The target is KJ904_04430, a UPF0102 family protein from Alphaproteobacteria. The site spans one face of a helix, a neighbouring strand and nearby loops, including the C-terminal tail.

Target sequence: MSRSRQTRQAARQRGRAAETLCVWWLRLKGYRIIGRDLRTPVGEIDILARRGDTLAVIEVKARATQDDAGAAILPAQQRRIARALDWVVQRRGDLQALSPRFDAMLIGGGRLPRHLTDAWRIE

Starting nanobody (VHH): QLQLVESGGGLVQAGGSMRLSCAASGFTFSLYAGWHRQAPGKQRELVAKIYGGETDYDDSVKGRFTISRDNTKNTVYLQMNSLKVEDTAVYYCAARSNDSQSSVQYWGQGTQVTVSS

Folding the sequences together gives this model.
């Protein structure tokens, strides 16, 4: 019982630290962070950032033992992320004209973040 | 309540120009908006769409039609140039809501465009 609770707390703390690393990695690449951990009634966005006319919607993922980037983002999750983006943009008209791009960032395993741009598309 | 209202349709001579407007009330446009048309006896077809900063057009209207929007007026436009008789149709505006059903599009009532030879 206490081990399970400590494991969950450690996982949440590692997740927060990993997201913070991703934010700084994105800043080094010239992105401006619009928001992080954006929770909406219709879905969540881990990181929302822009660079130029690109509006990057980033899903942060734990690195898999096999390096299959983006393979774990199921269509249902993709739709939830897209709905969350729509919710945010309806309330941030300054983002409406940007070109959305859906990215993944792989973290963990003692490695630097891997930023996979254009990991999936909304039809 | 939630509405899309088209305006700007009418009668125009072939080779002429016309601009359609679609105003949203009860909600603010997000990333997606589109224009569709339905000619008599035909199925409704996509003419132009806008998604964020990206636009896309049916081949039959490329170079002649331009979709755009004005965030300050909560309005989406379709500028139609070099109009042809085959462009005659009822034109409908479409938008996506951030409804949990997500696949449901809102439609306007349509505006008639008639191109005379």
């Amino acid at each position: 019982m206490s081990r399970s609770r400590q494991t969950r707390q450690a996982a949440r703390q590692r997740g927060r630290a990993a997201e913070t690393l991703c934010v700084w990695w994105l800043r080094l690449k010239g992105y401006r962070i619009i928001g992080r951990d954006l929770r909406t009634p219709v879905g969540e966005i881990d990181i929302l950032a822009r660079r130029g006319d690109t509006l990057a919607v980033i899903e942060v993922k734990a690195r898999a033992t096999q390096d299959d980037a983006g393979a774990a983002i199921l269509p249902a999750q993709q739709r939830r992320i897209a709905r969350a983006l729509d919710w945010v943009v309806q309330r941030r008209g300054d983002l409406q004209a940007l070109s959305p791009r859906f990215d993944a960032m792989l973290i963990g395993g003692g490695r630097l973040p891997r930023h996979l741009t254009d990991a999936w598309r909304i039809e | 309540q939630l509405q899309l209202v088209e305006s700007g349709g009418g009668l125009v001579q072939a080779g002429g120009s016309m601009r359609l407007s679609c105003a949203a009330s009860g909600f603010t446009f997000s990333l997606y908006a589109g224009w569709h048309r339905q000619a008599p006896g035909k199925q409704r077809e996509l003419v132009a769409k806008i998604y964020g900063g990206e636009t896309d057009y049916d081949d039959s209207v490329k170079g002649r039609f331009t979709i755009s929007r004005d965030n300050t007026k909560n309005t989406v436009y379709l500028q139609m140039n070099s109009l042809k008789v085959e462009d005659t149709a009822v034109y409908y505006c479409a938008a996506r809501s951030n409804d949990s059903q997500s696949s449901v599009q809102y439609w306007g009532q349509g505006t008639q465009v008639t191109v005379s030879s």

All structures here are computer models, and the effects on binding are predicted from them rather than measured. Numbering runs sequentially along each chain and follows no antibody scheme. Each candidate is built on, and compared with, the best design so far, which I'll call the reference.

For the first candidate, G52V/S100E, the predicted change in binding is a decrease. It adds a branched side chain to CDR2 and a negative charge to CDR3. Neither it nor the start docks convincingly, so contacts can't explain the difference.

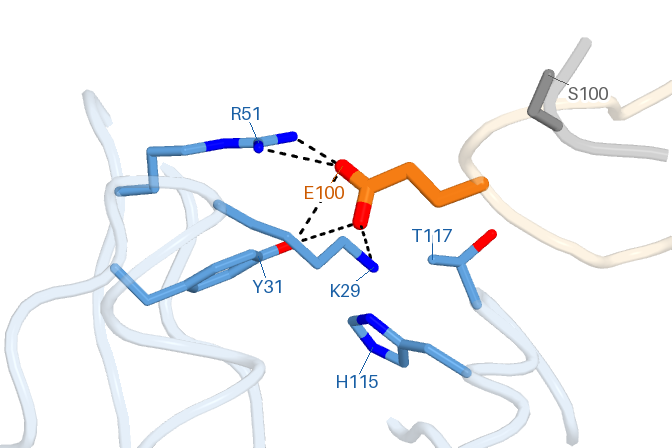
S100E near target K29, Y31 and R51, with the old binder overlaid on the new pose (old side chain gray, new one orange, target residues blue). Here and below, any dashes link polar atoms that lie close in one sampled model; a bond that most other predictions lack is treated as absent in the text.

S30R/Y51P is predicted to weaken binding. Proline could distort the CDR2 backbone, but the placement remains uncertain, and the CDR1 arginine may contribute too.

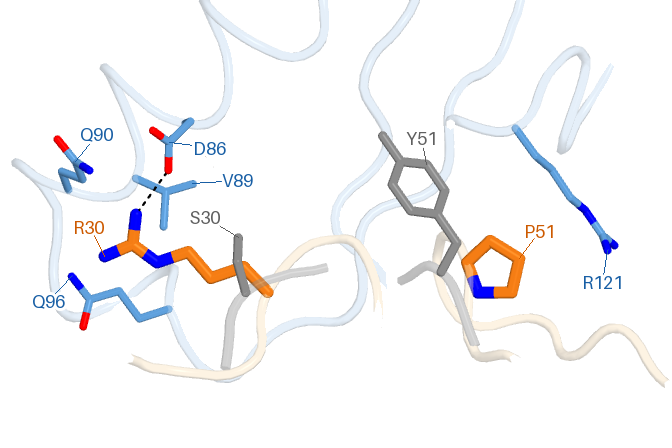
S30R/Y51P near target D86, Q90 and R121, with the old binder overlaid on the new pose.

E54T is modelled as a probable improvement on this target. The nanobody now has a defined position, with T54 in CDR2 just brushing target S99. A shorter, uncharged side chain plausibly fits more easily beside that strand. This candidate becomes the reference.

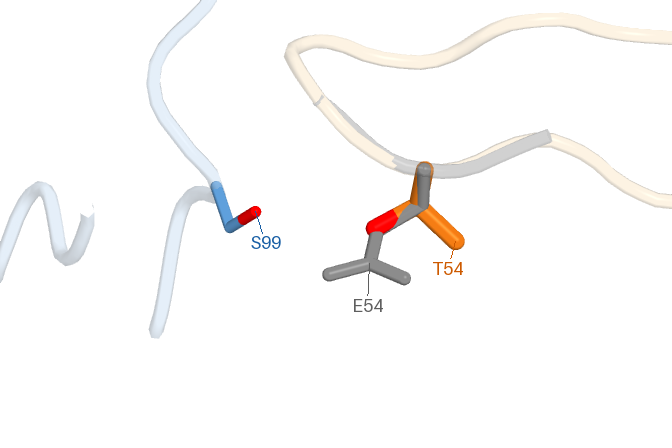
E54T beside target S99.

Versus the reference, S30N/G53R is predicted to bind worse. Beforehand, S30 hydrogen-bonds to the backbone of target D86 and rests against target Q90, while G53 pairs backbone to backbone with target A97 and L98. Afterwards the model can't place the binder reliably, and either replacement could be responsible.

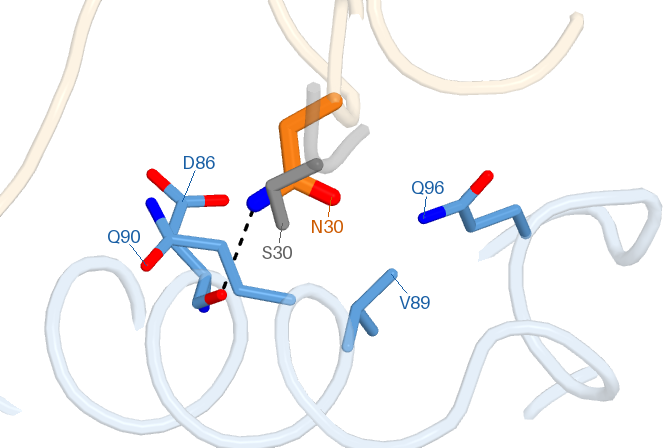
S30N with target D86, V89, Q90 and Q96.

For N98I/S100K, the computed change in binding is an increase. In CDR3, N98 lies against target W87, whereas I98 also reaches target V42, R83 and D86. Its backbone and the neighbouring S97 both bond to target Q90. K100 grazes target P41 and V42, where serine had no lasting contact. Broader packing may help, though the two effects can't be separated. Both replacements are kept.

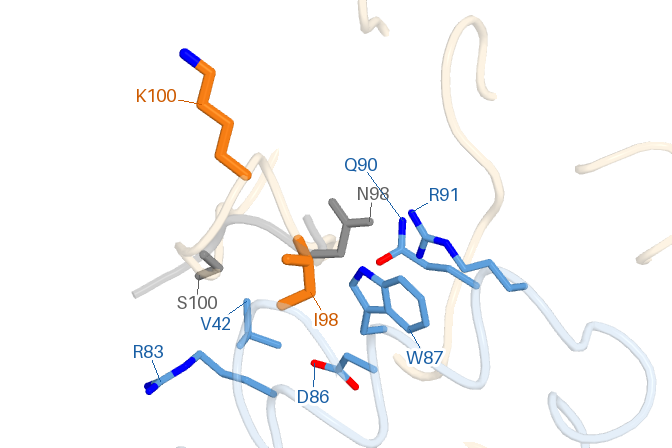
N98I/S100K with target V42, R83, D86, W87 and Q90.

I98N/S103Y is predicted to improve binding greatly. The restored N98 trades isoleucine's packing for hydrogen bonds to target D86 and the backbone of target R83. Y103 covers target R83 and D86, where serine met only R83. The ring may help seat CDR3 so that asparagine can find its polar partners, but that is an inference. Both carry forward.

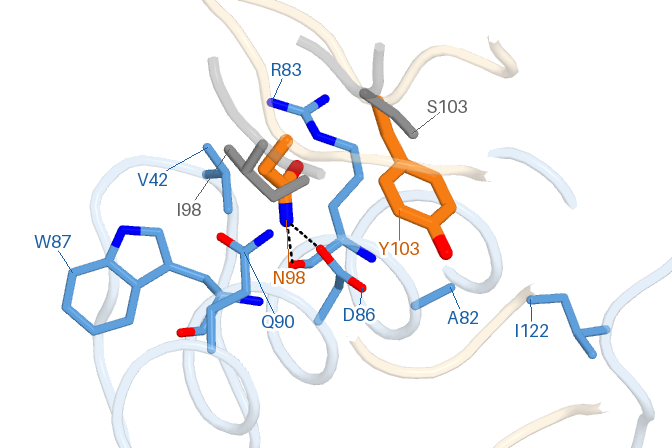
I98N/S103Y with target A82, R83, D86, W87 and I122.

G53R/S97L is a probable large impairment in the model. The reference has G53 paired with the target strand and S97 lightly touching target D86 and Q90, while the candidate has no dependable placement. Extra bulk at either spot could be the cause.

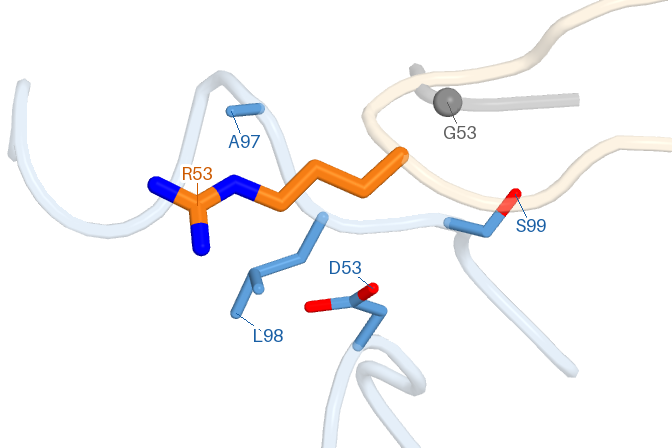
G53R with target D53, A97, L98 and S99.

Compared with the reference, G53Y is expected to bind far worse. Tyrosine leans on target A97, but glycine's backbone pairing with target A97 and L98 disappears. So do the hydrogen bonds from T54 to target S99 and from S30 and N71 to target Q96. This single replacement suggests that a large side chain here pushes CDR2 off the strand.

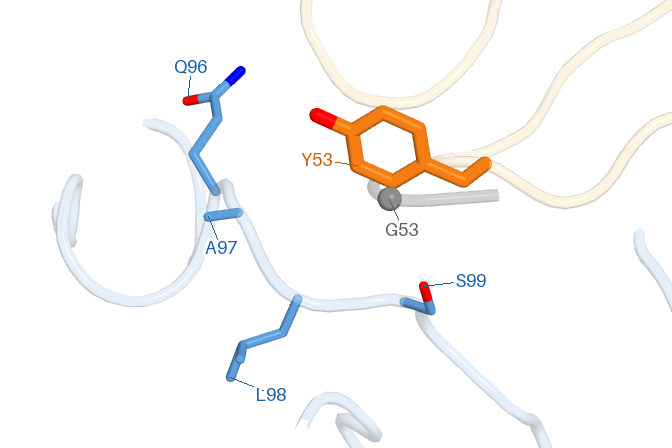
G53Y with target Q96, A97, L98 and S99.

For S30Q, the prediction is a decrease in binding. Serine's hydrogen bond to target D86 gives way to packing against target D86 and Q90, plus a bond to the latter's backbone. Glutamine seems to overshoot a partner that the short hydroxyl reaches neatly.

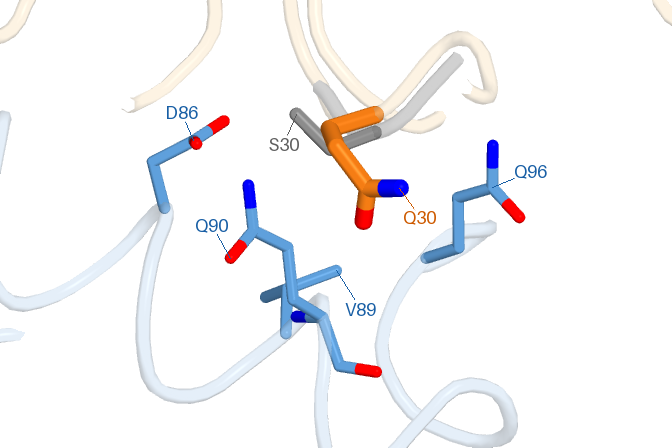
S30Q with target D86, V89, Q90 and Q96.

G52A/G53V is predicted to weaken binding sharply. G52 only skims the target, while A52 presses on target P100. V53 meets target A97 and S99 but gives up the backbone pairing, and the binder's bonds to target Q96 go too. The resemblance to G53Y points to position 53, without clearing A52.

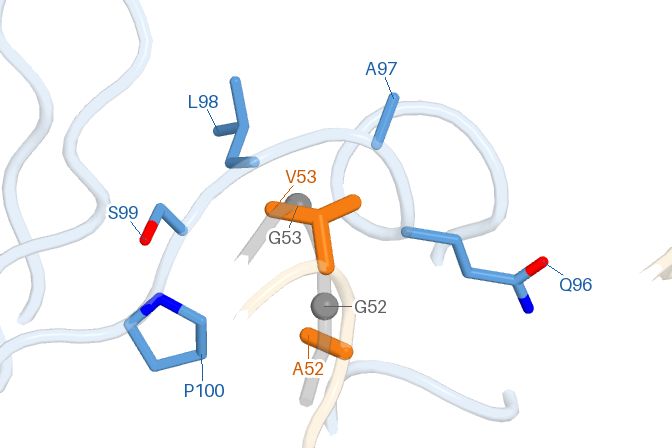
G52A/G53V along target Q96 to P100.

F29Y/Y103N comes out of the modelling as a probable large impairment. F29 bonds to target Q96 through its backbone, and Y29 spreads across target V89, Q90 and Q96. Meanwhile N103 keeps only a glancing contact with target R83, in place of the ring's packing on the helix. Losing that ring is a plausible cost, but so is the rearrangement around CDR1.

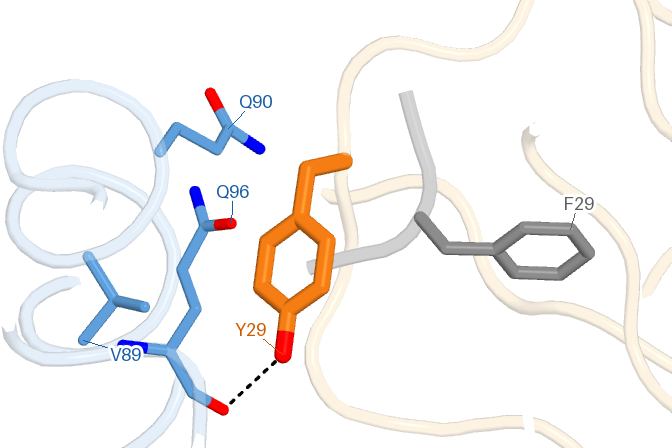
F29Y with target V89, Q90 and Q96.

Against the reference, N98M is computed to bind far worse. Methionine rests on target V42 and forfeits the hydrogen bonds to target R83 and D86. With Y103 present, this position appears to need the amide's polar contacts more than hydrophobic reach.

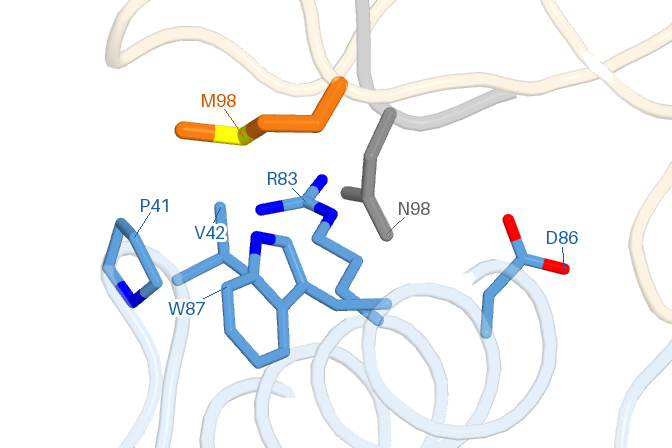
N98M with target V42, R83, D86 and W87.

For L31G, the expected change in binding is a large decrease. L31 in CDR1 nestles against target L85 and V89, a nonpolar patch on the helix. Glycine removes that cover and may loosen the loop, and no convincing docked arrangement remains.

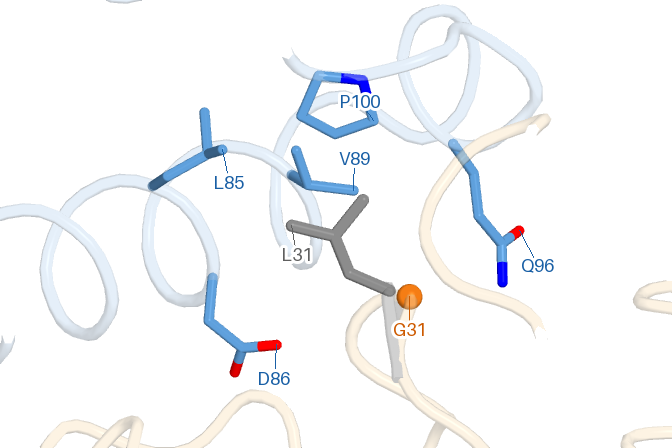
L31G near target L85 and V89, with the variant overlaid on the earlier design's pose.

T28H/Y51D is predicted to weaken binding severely. T28 has no persistent partner, whereas Y51 lies against target P100, F102 and I122. The candidate's placement is uncertain. Putting a carboxylate on that hydrophobic patch is the likelier problem, although it isn't tested alone.

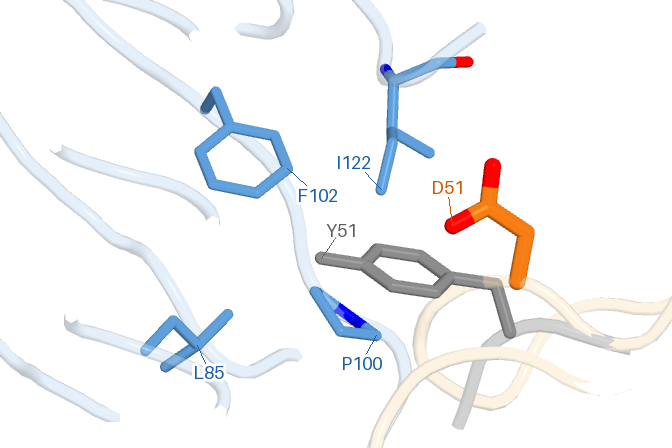
Y51D near target P100, F102 and I122, with the variant overlaid on the earlier design's pose.

R96S/N98D is modelled as a probable major impairment. In the reference, R96 bonds to the backbone of target E123, and N98 to target R83 and D86. The candidate no longer docks reliably. Serine is probably too short to reach the tail, and aspartate would face a like charge at target D86, so either could hurt.

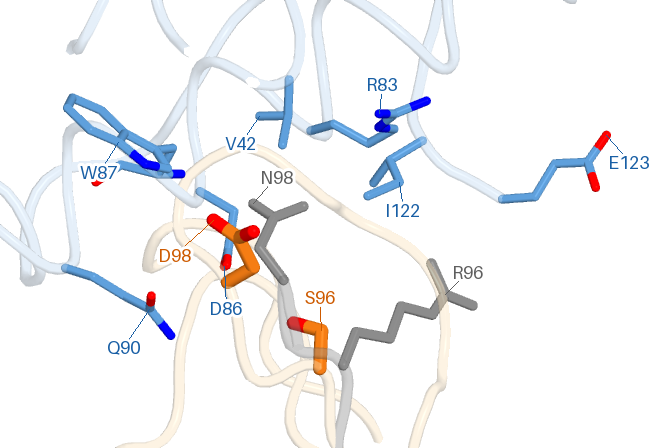
R96S/N98D near target R83, D86 and E123, with the variant overlaid on the earlier design's pose.

Versus the reference, Q105K is predicted to bind better. Glutamine at this CDR3 position has no stable contact, but lysine hydrogen-bonds to the backbone of target E123. Binder Y32 now engages that residue too, and L31 gains contact with target D86, although F29, S30 and N71 lose their bonds to target Q96. A positive charge plausibly suits the acidic end of the target chain. The replacement is kept.

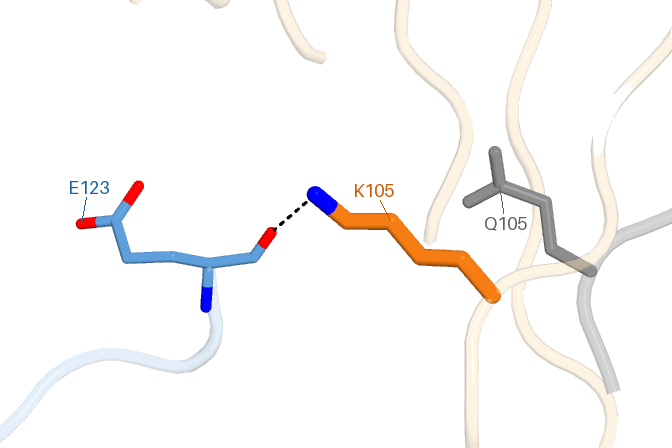
Q105K beside target E123.

That makes E54T/S100K/S103Y/Q105K the best design overall, with position 98 back at its original asparagine. It is predicted to bind far better than the start, and its interface is modelled with confidence.

Final sequence: QLQLVESGGGLVQAGGSMRLSCAASGFTFSLYAGWHRQAPGKQRELVAKIYGGTTDYDDSVKGRFTISRDNTKNTVYLQMNSLKVEDTAVYYCAARSNDKQSYVKYWGQGTQVTVSS

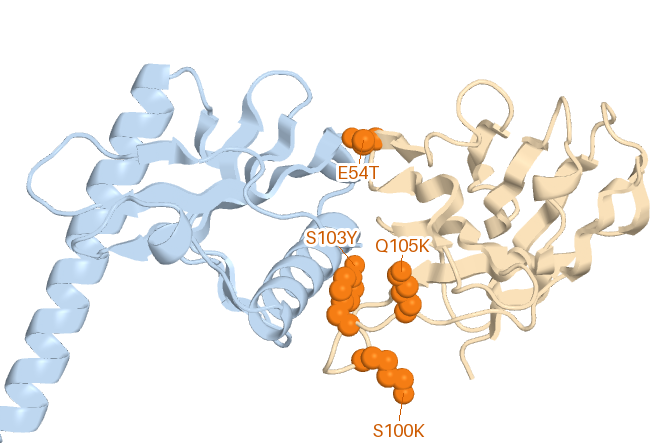
The whole final complex, with the target pale blue, the binder pale orange and the side chains that differ from the start as orange spheres.

Along the target helix, the predictions favor compact hydrogen-bonding side chains at binder S30 and N98, both aimed at target D86, and a hydrophobic L31 over target L85 and V89. They also favor designs with an aromatic Y103, which ends up spanning target R79, A82, R83, D86 and I122. The backbone of binder residues 100 to 102 bonds to target R83 and R79, but the value of the K100 side chain itself is unresolved.

At the target strand, they favor glycine at binder 53 for backbone pairing, a small neutral T54 bonded to target S99, and Y51's ring on the patch around target F102. At the tail, they favor long basic side chains: binder K49 forms a salt bridge with target E123, while R96 and K105 bond to its backbone.

The clearest things to avoid, judging by the predictions for single replacements in the binder, are bulk at 53, glutamate at 54, glutamine at 30, loss of the side chain at 31 and methionine at 98. Acidic residues at 51 or 98 and smaller ones at 96 or 103 also look unfavorable, though that evidence comes only from paired replacements.